# Editing a nanobody against a GSKIP domain-containing protein

The starting design was a nanobody (VHH) lying along a helix of a GSKIP domain-containing protein from Aculeata.

Target sequence: MIMKEEANNEKPNEQQWVLEAQAIIDDVKQHVTDIKVSNKLRNSNQSFHLNLTTLEGSRFCIEVSSAGFTIVGNEHDDATSKRENERFETPYSLLNFVSLQYKDSFGSSLVHRLEQLNDSSKFN

Starting nanobody: QVQLVETGGGLVQAGGSLRLSCAASGSTFSSYVPGWFRQAPGKEREFVATISRRGNDTYYADSVKGRFTISRDNGKNMVYLQMHSLKPEDTAIYYCAAYRRLGGGISDSTLYWGQGTQVTVSS

Predicted structure:
Amino acid sequence: MIMKEEANNEKPNEQQWVLEAQAIIDDVKQHVTDIKVSNKLRNSNQSFHLNLTTLEGSRFCIEVSSAGFTIVGNEHDDATSKRENERFETPYSLLNFVSLQYKDSFGSSLVHRLEQLNDSSKFN
Amino acid sequence: QVQLVETGGGLVQAGGSLRLSCAASGSTFSSYVPGWFRQAPGKEREFVATISRRGNDTYYADSVKGRFTISRDNGKNMVYLQMHSLKPEDTAIYYCAAYRRLGGGISDSTLYWGQGTQVTVSS
Repeated sequence: MIMKEEANNEKPNEQQWVLEAQAIIDDVKQHVTDIKVSNKLRNSNQSFHLNLTTLEGSRFCIEVSSAGFTIVGNEHDDATSKRENERFETPYSLLNFVSLQYKDSFGSSLVHRLEQLNDSSKFN
Repeated sequence: QVQLVETGGGLVQAGGSLRLSCAASGSTFSSYVPGWFRQAPGKEREFVATISRRGNDTYYADSVKGRFTISRDNGKNMVYLQMHSLKPEDTAIYYCAAYRRLGGGISDSTLYWGQGTQVTVSS
């Protein structure tokens, strides 16, 4: 089970992974061309798959499990190329590995947020 | 801590419509990914719909696509499930859920459930 089971949920549901997938997508979608759940691969609370298209247009299939984020294919819906040395603890480290334009997008967003924090007196 | 309360369930004829509401209290609900799940008698609870934190992306189970619409109002801490063209197989207890990652890693997250609301679709 890759989601933490807490408060008022004593019997986890076999499809809770969908909420986790949506949360991951929310976290990174502004830095990629597309990221979505794979509807063609088997998904469960133990592991599920995301189809990634980077800003460069490169395509990957990502397995999400308790072991982390693993590149399992160099095409959407492809889990035939699992490479254990391409396993990452976060989606951000995976994107840093595969996407130079992600690094540029993230850096630009960070600078913008830091400039907004310099104006933080407007929020006091 | 988030508390979730579903309303809007009831008895409706096949082909009819219902709107379910989920009121959230407690923490800042806008940081949660909410969802609807349902459980029919004798079956496992199954996913129905989810919506992004900002409300701009949705995802549906195949069995409800085109008939159900999830939406949210972060100002009111509400999530809705609009159901149209209801079928007897939609009969179930409908549960609201809210999920949040606490960090960037896999193992640090929180999931809350409501008590459920009964939907019964008669033929």

The binder's V33, F37, F47 and Y99 covered the target from Q15 to A23. In CDR2, R53 formed salt bridges with target D26 and D27. In CDR3, R101 paired with target E20 and D27, and I106 rested on target G68 and F69.

Nothing was measured in a lab: both the structures and the effects of edits were computed. Numbering runs sequentially along each chain, not by an antibody scheme. Each design was made from the best so far, called the incumbent.

## G105R

G105 in CDR3 only grazed target E89 and T90. Computed against the incumbent, G105R was about flat for binding and was not kept. The arginine formed a salt bridge with target E89, while binder Y59 lost its hydrogen bond to target N39. A charge pair at the interface rim may add little, since water competes for both partners.

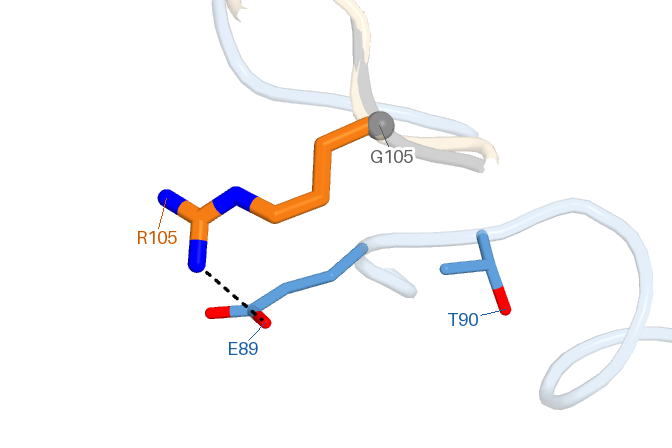
G105R beside target E89 and T90, with the old side chain gray, the new one orange and target residues blue. Here and below, any dashes link polar atoms that lie close in one sampled model; the text follows the consensus of the predictions, so the two can differ.

## T50Y + R53Y + Y112T

T50 lay against target Q22, R53 paired with target D26 and D27, and Y112 touched target A7. When these edits were modeled, the complex was greatly destabilized. No reliable pose emerged, so contacts could not explain the result, though losing the arginine's charge was a plausible cause.

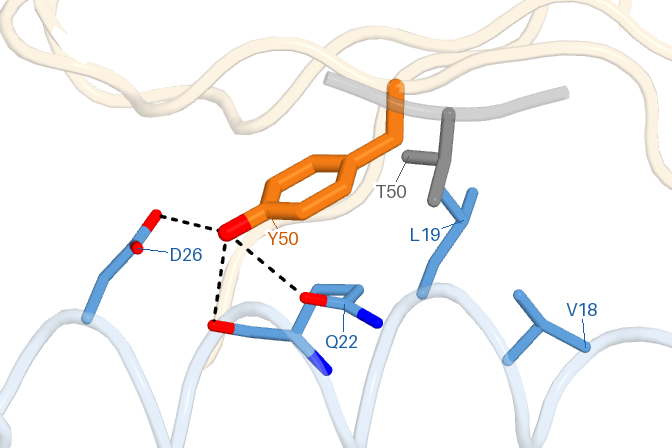
T50Y with target V18, L19, Q22 and D26.

## P34T + R53Y + G105L

P34 in CDR1 brushed target L19, R53 held the target's two aspartates, and G105 skirted target E89 and T90. With these edits applied, binding was predicted to fall sharply. Y53 kept the backbone hydrogen bond and packing with target D26 but lost the salt bridges, and binder N56 let go of target K29. T34 and L105 made little contact, which suggested, without isolating it, that the lost charge mattered most.

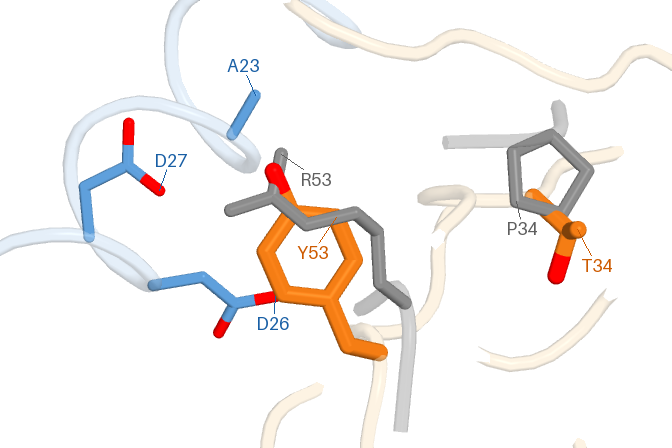
R53Y and P34T with target A23, D26 and D27.

## R54I + N56D + I106V

R54 had no lasting contact, N56 hydrogen-bonded to target K29, and I106 sat on target G68 and F69. The computed effect on binding was positive, and this design became the incumbent. D56 formed a salt bridge with target K29, V106 also reached target S66, and I54 stayed free. The new charge pair or the smaller valine may have outweighed the loss of binder R101's bridge to target E20.

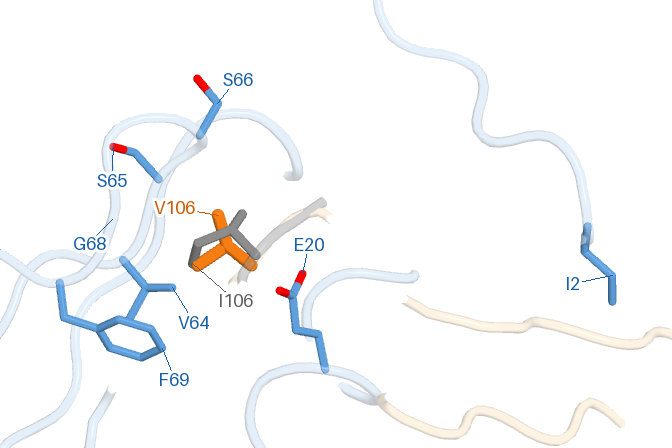
I106V among target residues including S66, G68 and F69.

## D57F

D57 in CDR2 lightly touched target Q22 and K29. Modeling D57F destabilized the complex, so the aspartate stayed. The ring packed against target Q22, but a large hydrophobic group probably suited this polar patch poorly.

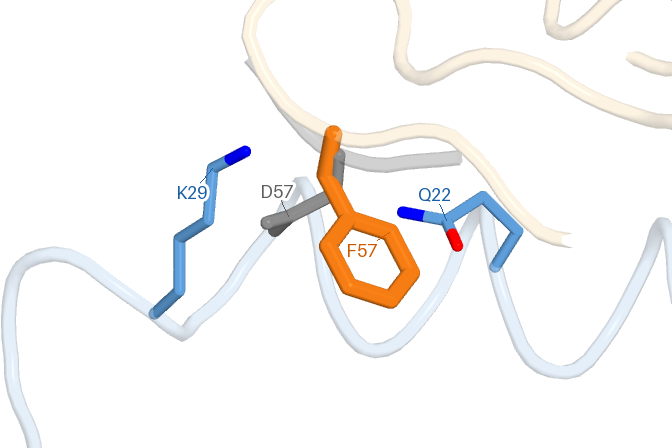
D57F beside target Q22 and K29.

## G104Y + G105A + Y112M

G104 skimmed target F69 and E89 through Y92, G105 grazed target E89 and T90, and Y112 now had no steady partner. These edits were predicted to lower binding. Y104 leaned on target T90, while A105 and M112 held no contact. Replacing adjacent glycines may have restricted the shape of CDR3.

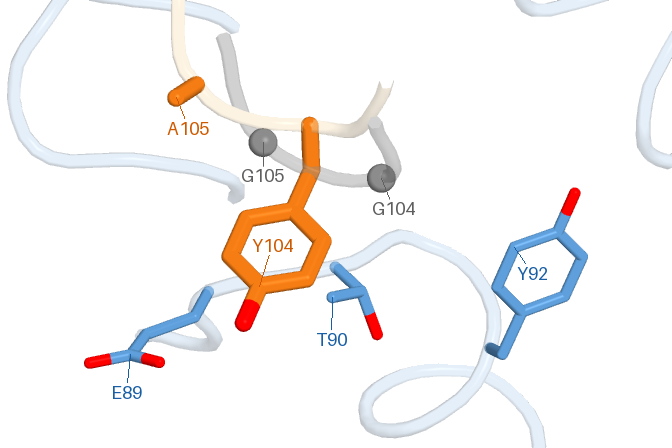
G104Y and G105A with target E89, T90 and Y92.

## Y59N + R101I + S109N

Y59 touched target V18 and hydrogen-bonded to target N39. R101 lay across target A23 and I24 and paired with D27, while S109 brushed target K4. Computed against the incumbent, the combination was strongly negative for binding. N59 and N109 had no stable contacts, and I101 kept only target A23. The lost salt bridge and the lost tyrosine contacts were both likely contributors.

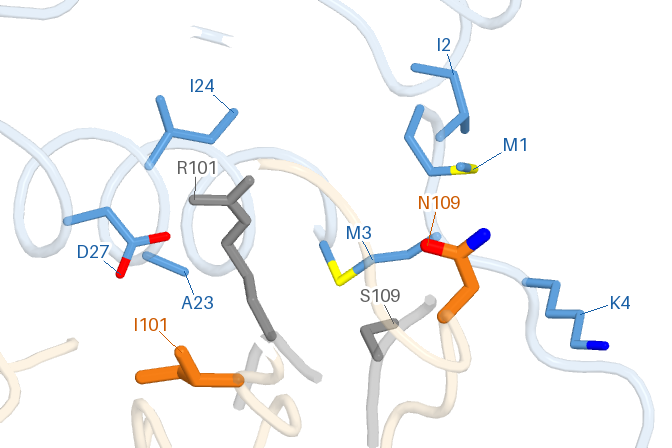
R101I and S109N with target residues including K4, A23, I24 and D27.

## P34M + G105R + S107G

P34 grazed target L19, G105 grazed target E89 and T90, and S107 had no regular partner. When these edits were modeled, the complex was stabilized, and all three were carried forward. R105 paired with target E89, G107 approached target I2, K4 and E20, and M34 made no steady contact. Binder Y99 gained packing on target M3 and a hydrogen bond to target E20. Since G105R alone had been flat earlier, the gain may have come from the loops settling differently.

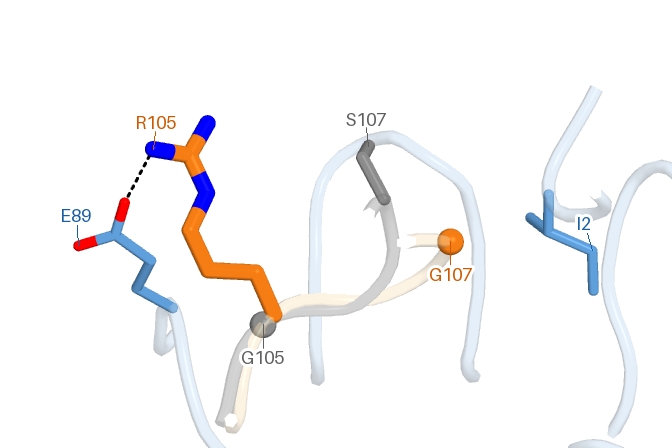
G105R and S107G with target I2 and E89.

## T50R + R101M + R105T

T50 sat loosely by target V18, L19 and Q22, R101 bridged target E20 and D27, and R105 bridged target E89. With these edits, binding was expected to drop steeply. R50 packed against its three neighbors and hydrogen-bonded to target Q22, but M101 retained only target I24, and T105 formed no salt bridge. Removing positive charge from CDR3 probably cost more than R50 could supply.

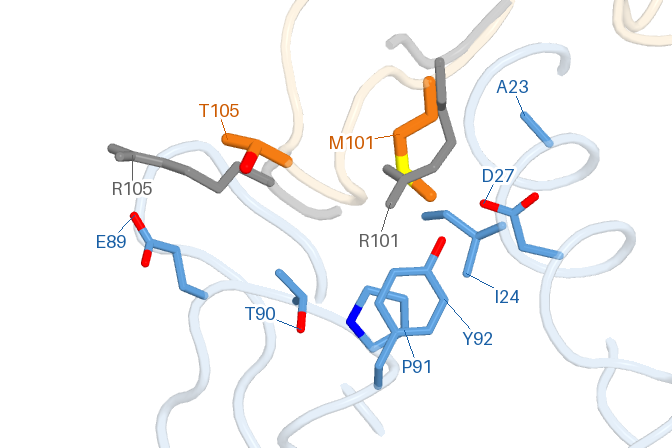
R101M and R105T with target residues including I24, D27 and E89.

## S52H

S52 in CDR2 scarcely reached target Q22, D26 and K29. S52H was computed to be positive for binding and gave the new incumbent. The histidine hydrogen-bonded to all three and packed against target I25, D26 and K29. Its compact ring, able to donate and accept hydrogen bonds, apparently filled a polar gap that serine was too short to span.

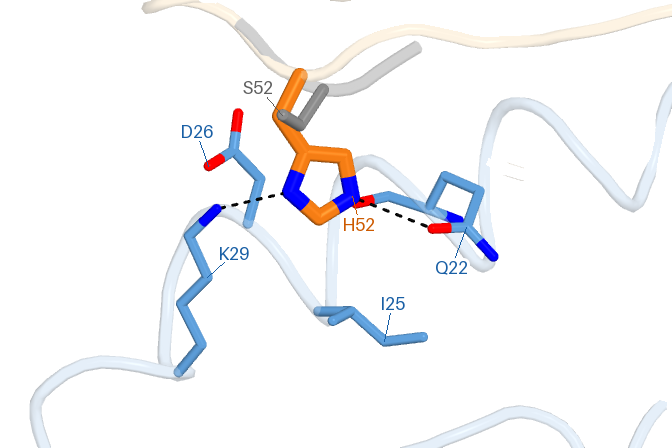
S52H with target Q22, I25, D26 and K29.

## H52Y + Y99M + V106N

H52 held its new network, Y99 covered target M3, L19, E20 and A23, and V106 nestled among target I2, V64, S65, G68 and F69. Modeling these edits severely destabilized the complex. The binder could not be placed with confidence, leaving no contacts to interpret. Any of these changes to well-packed positions could have been responsible.

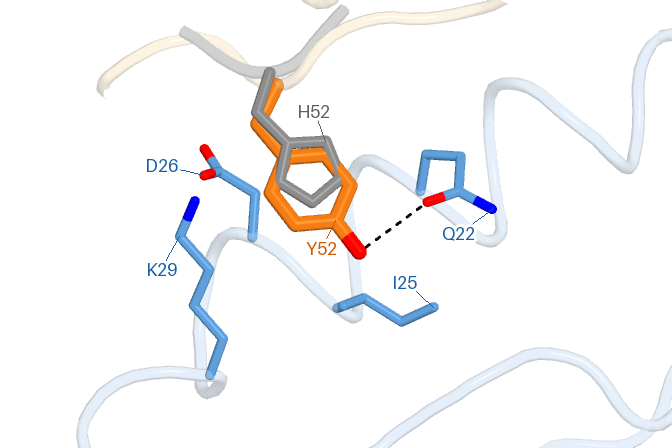
H52Y with target Q22, I25, D26 and K29.

## H52W + V106P + L111Y

H52 and V106 had those same contacts, and L111 rested on target Q16 and L19. Applying these edits was predicted to reduce binding greatly. Again there was no dependable pose to explain why. The larger rings may have crowded the target helix, or proline may have distorted CDR3.

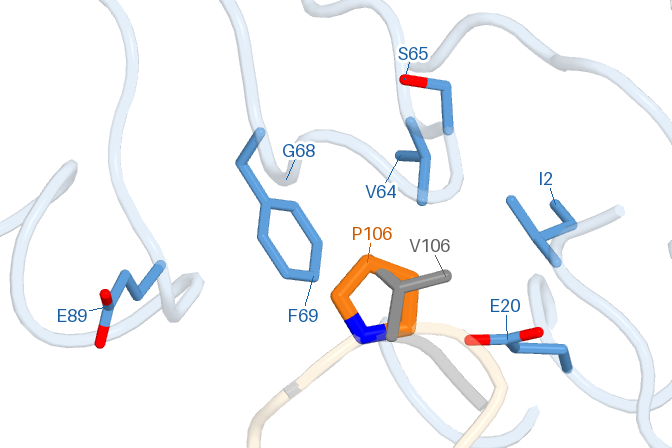
V106P among target residues including I2, V64, G68 and F69.

## R105G

By now R105 only skimmed target E20, E89 and T90. The computed effect of restoring glycine was about flat, and the incumbent kept arginine. G105 grazed the same residues. As with the earlier G105R, this suggested that the side chain contributed little.

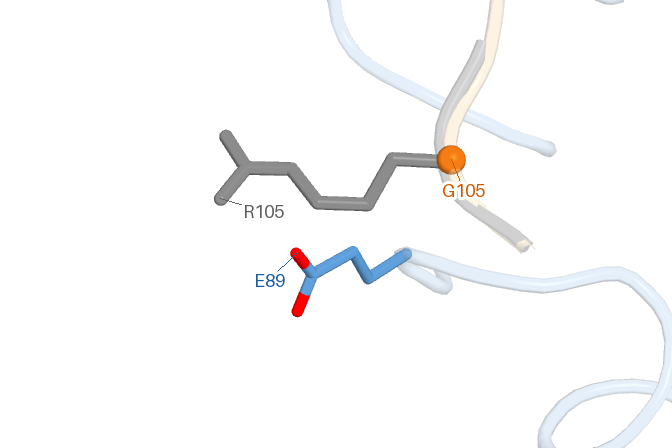
R105G beside target E89.

## D57T

D57 made only glancing contact with target K29. When D57T was modeled, the complex was essentially unaffected, and the edit was not kept. Threonine hydrogen-bonded to target K29. Taken with D57F, this implied that the position suited a small polar residue but did not need a charge.

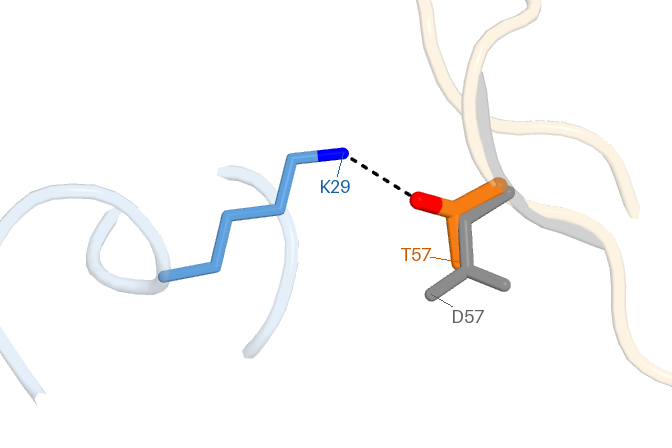
D57T beside target K29.

## R101K + G107W + Y112K

R101 bridged target E20 and D27 and hydrogen-bonded to target Y92. The backbone of G107 bonded to target E20, while Y112 had no steady contact. With these edits, predicted binding fell a long way. K101 kept only packing on target A23, W107 lost the backbone bond, and K112 just reached target E6. Lysine may have lacked the reach and branched hydrogen bonding of arginine, although the bulky tryptophan could also have displaced the loop.

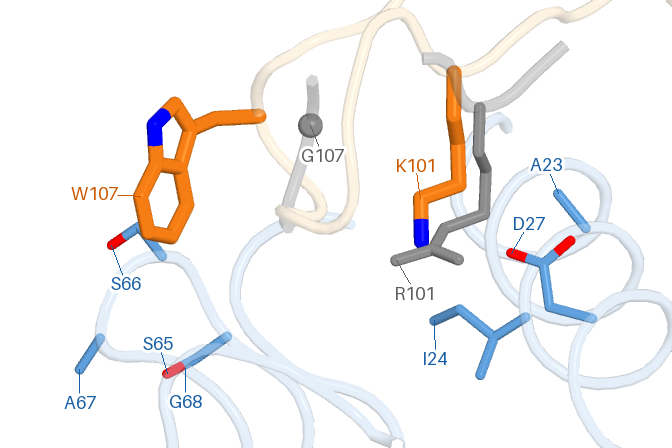
R101K and G107W with target residues including A23, D27, S65 and S66.

## Y59R + Y99F + V106I

Y59 lay on target V18 and Q22, Y99 hydrogen-bonded to target E20 amid its packing contacts, and V106 sat by target I2, V64 and F69. Computed against the incumbent, this design was negative for binding. R59 touched target Q22 and V37, F99 lost target M3 and the hydrogen bond, and I106 traded target S65 and G68 for E20. Binder G107 also lost its bond to target E20, so poorer hydrogen bonding to that glutamate was a possible cause.

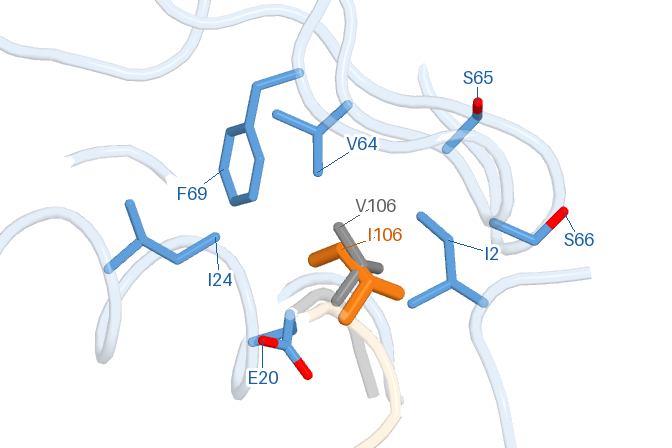
V106I among target residues including I2, E20, V64 and F69.

## The final design and what the target wanted

The best design carried P34M + S52H + R54I + N56D + G105R + I106V + S107G. It had a confidently modeled interface and was predicted to bind far better than the start.

Final sequence: QVQLVETGGGLVQAGGSLRLSCAASGSTFSSYVMGWFRQAPGKEREFVATIHRIGDDTYYADSVKGRFTISRDNGKNMVYLQMHSLKPEDTAIYYCAAYRRLGGRVGDSTLYWGQGTQVTVSS

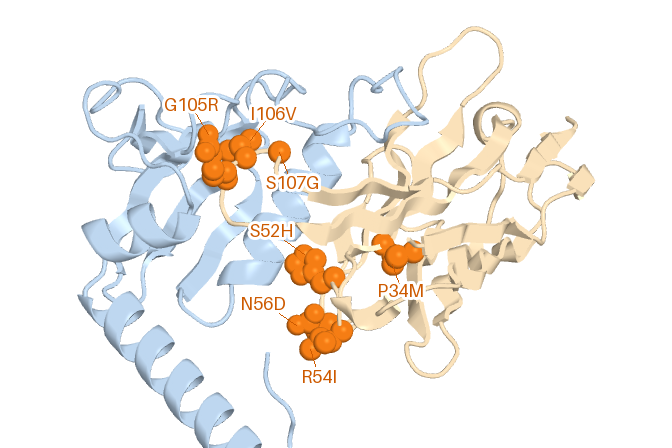
The final complex, with the target pale blue, the binder pale orange and side chains that differ from the start as orange spheres.

The predictions favored a binder that covered the target helix around V18, L19 and A23 with nonpolar and aromatic side chains, here V33, F37, F47, Y59, Y99 and L111. They also favored matching the helix's charges, with binder R53 and R101 facing target E20, D26 and D27, and binder D56 facing target K29. Histidine at binder position 52 was the only gain isolated by a single edit. Other preferences were inferred from combined edits, including a compact hydrophobic residue at 106, the tyrosine hydroxyl at 99, and glycines at 104 and 107.

Binder position 105 accepted glycine or arginine, and 57 accepted aspartate or threonine. The predictions disfavored phenylalanine at 57, along with every combination that replaced R53, Y99 or R101 or put a larger ring in place of H52.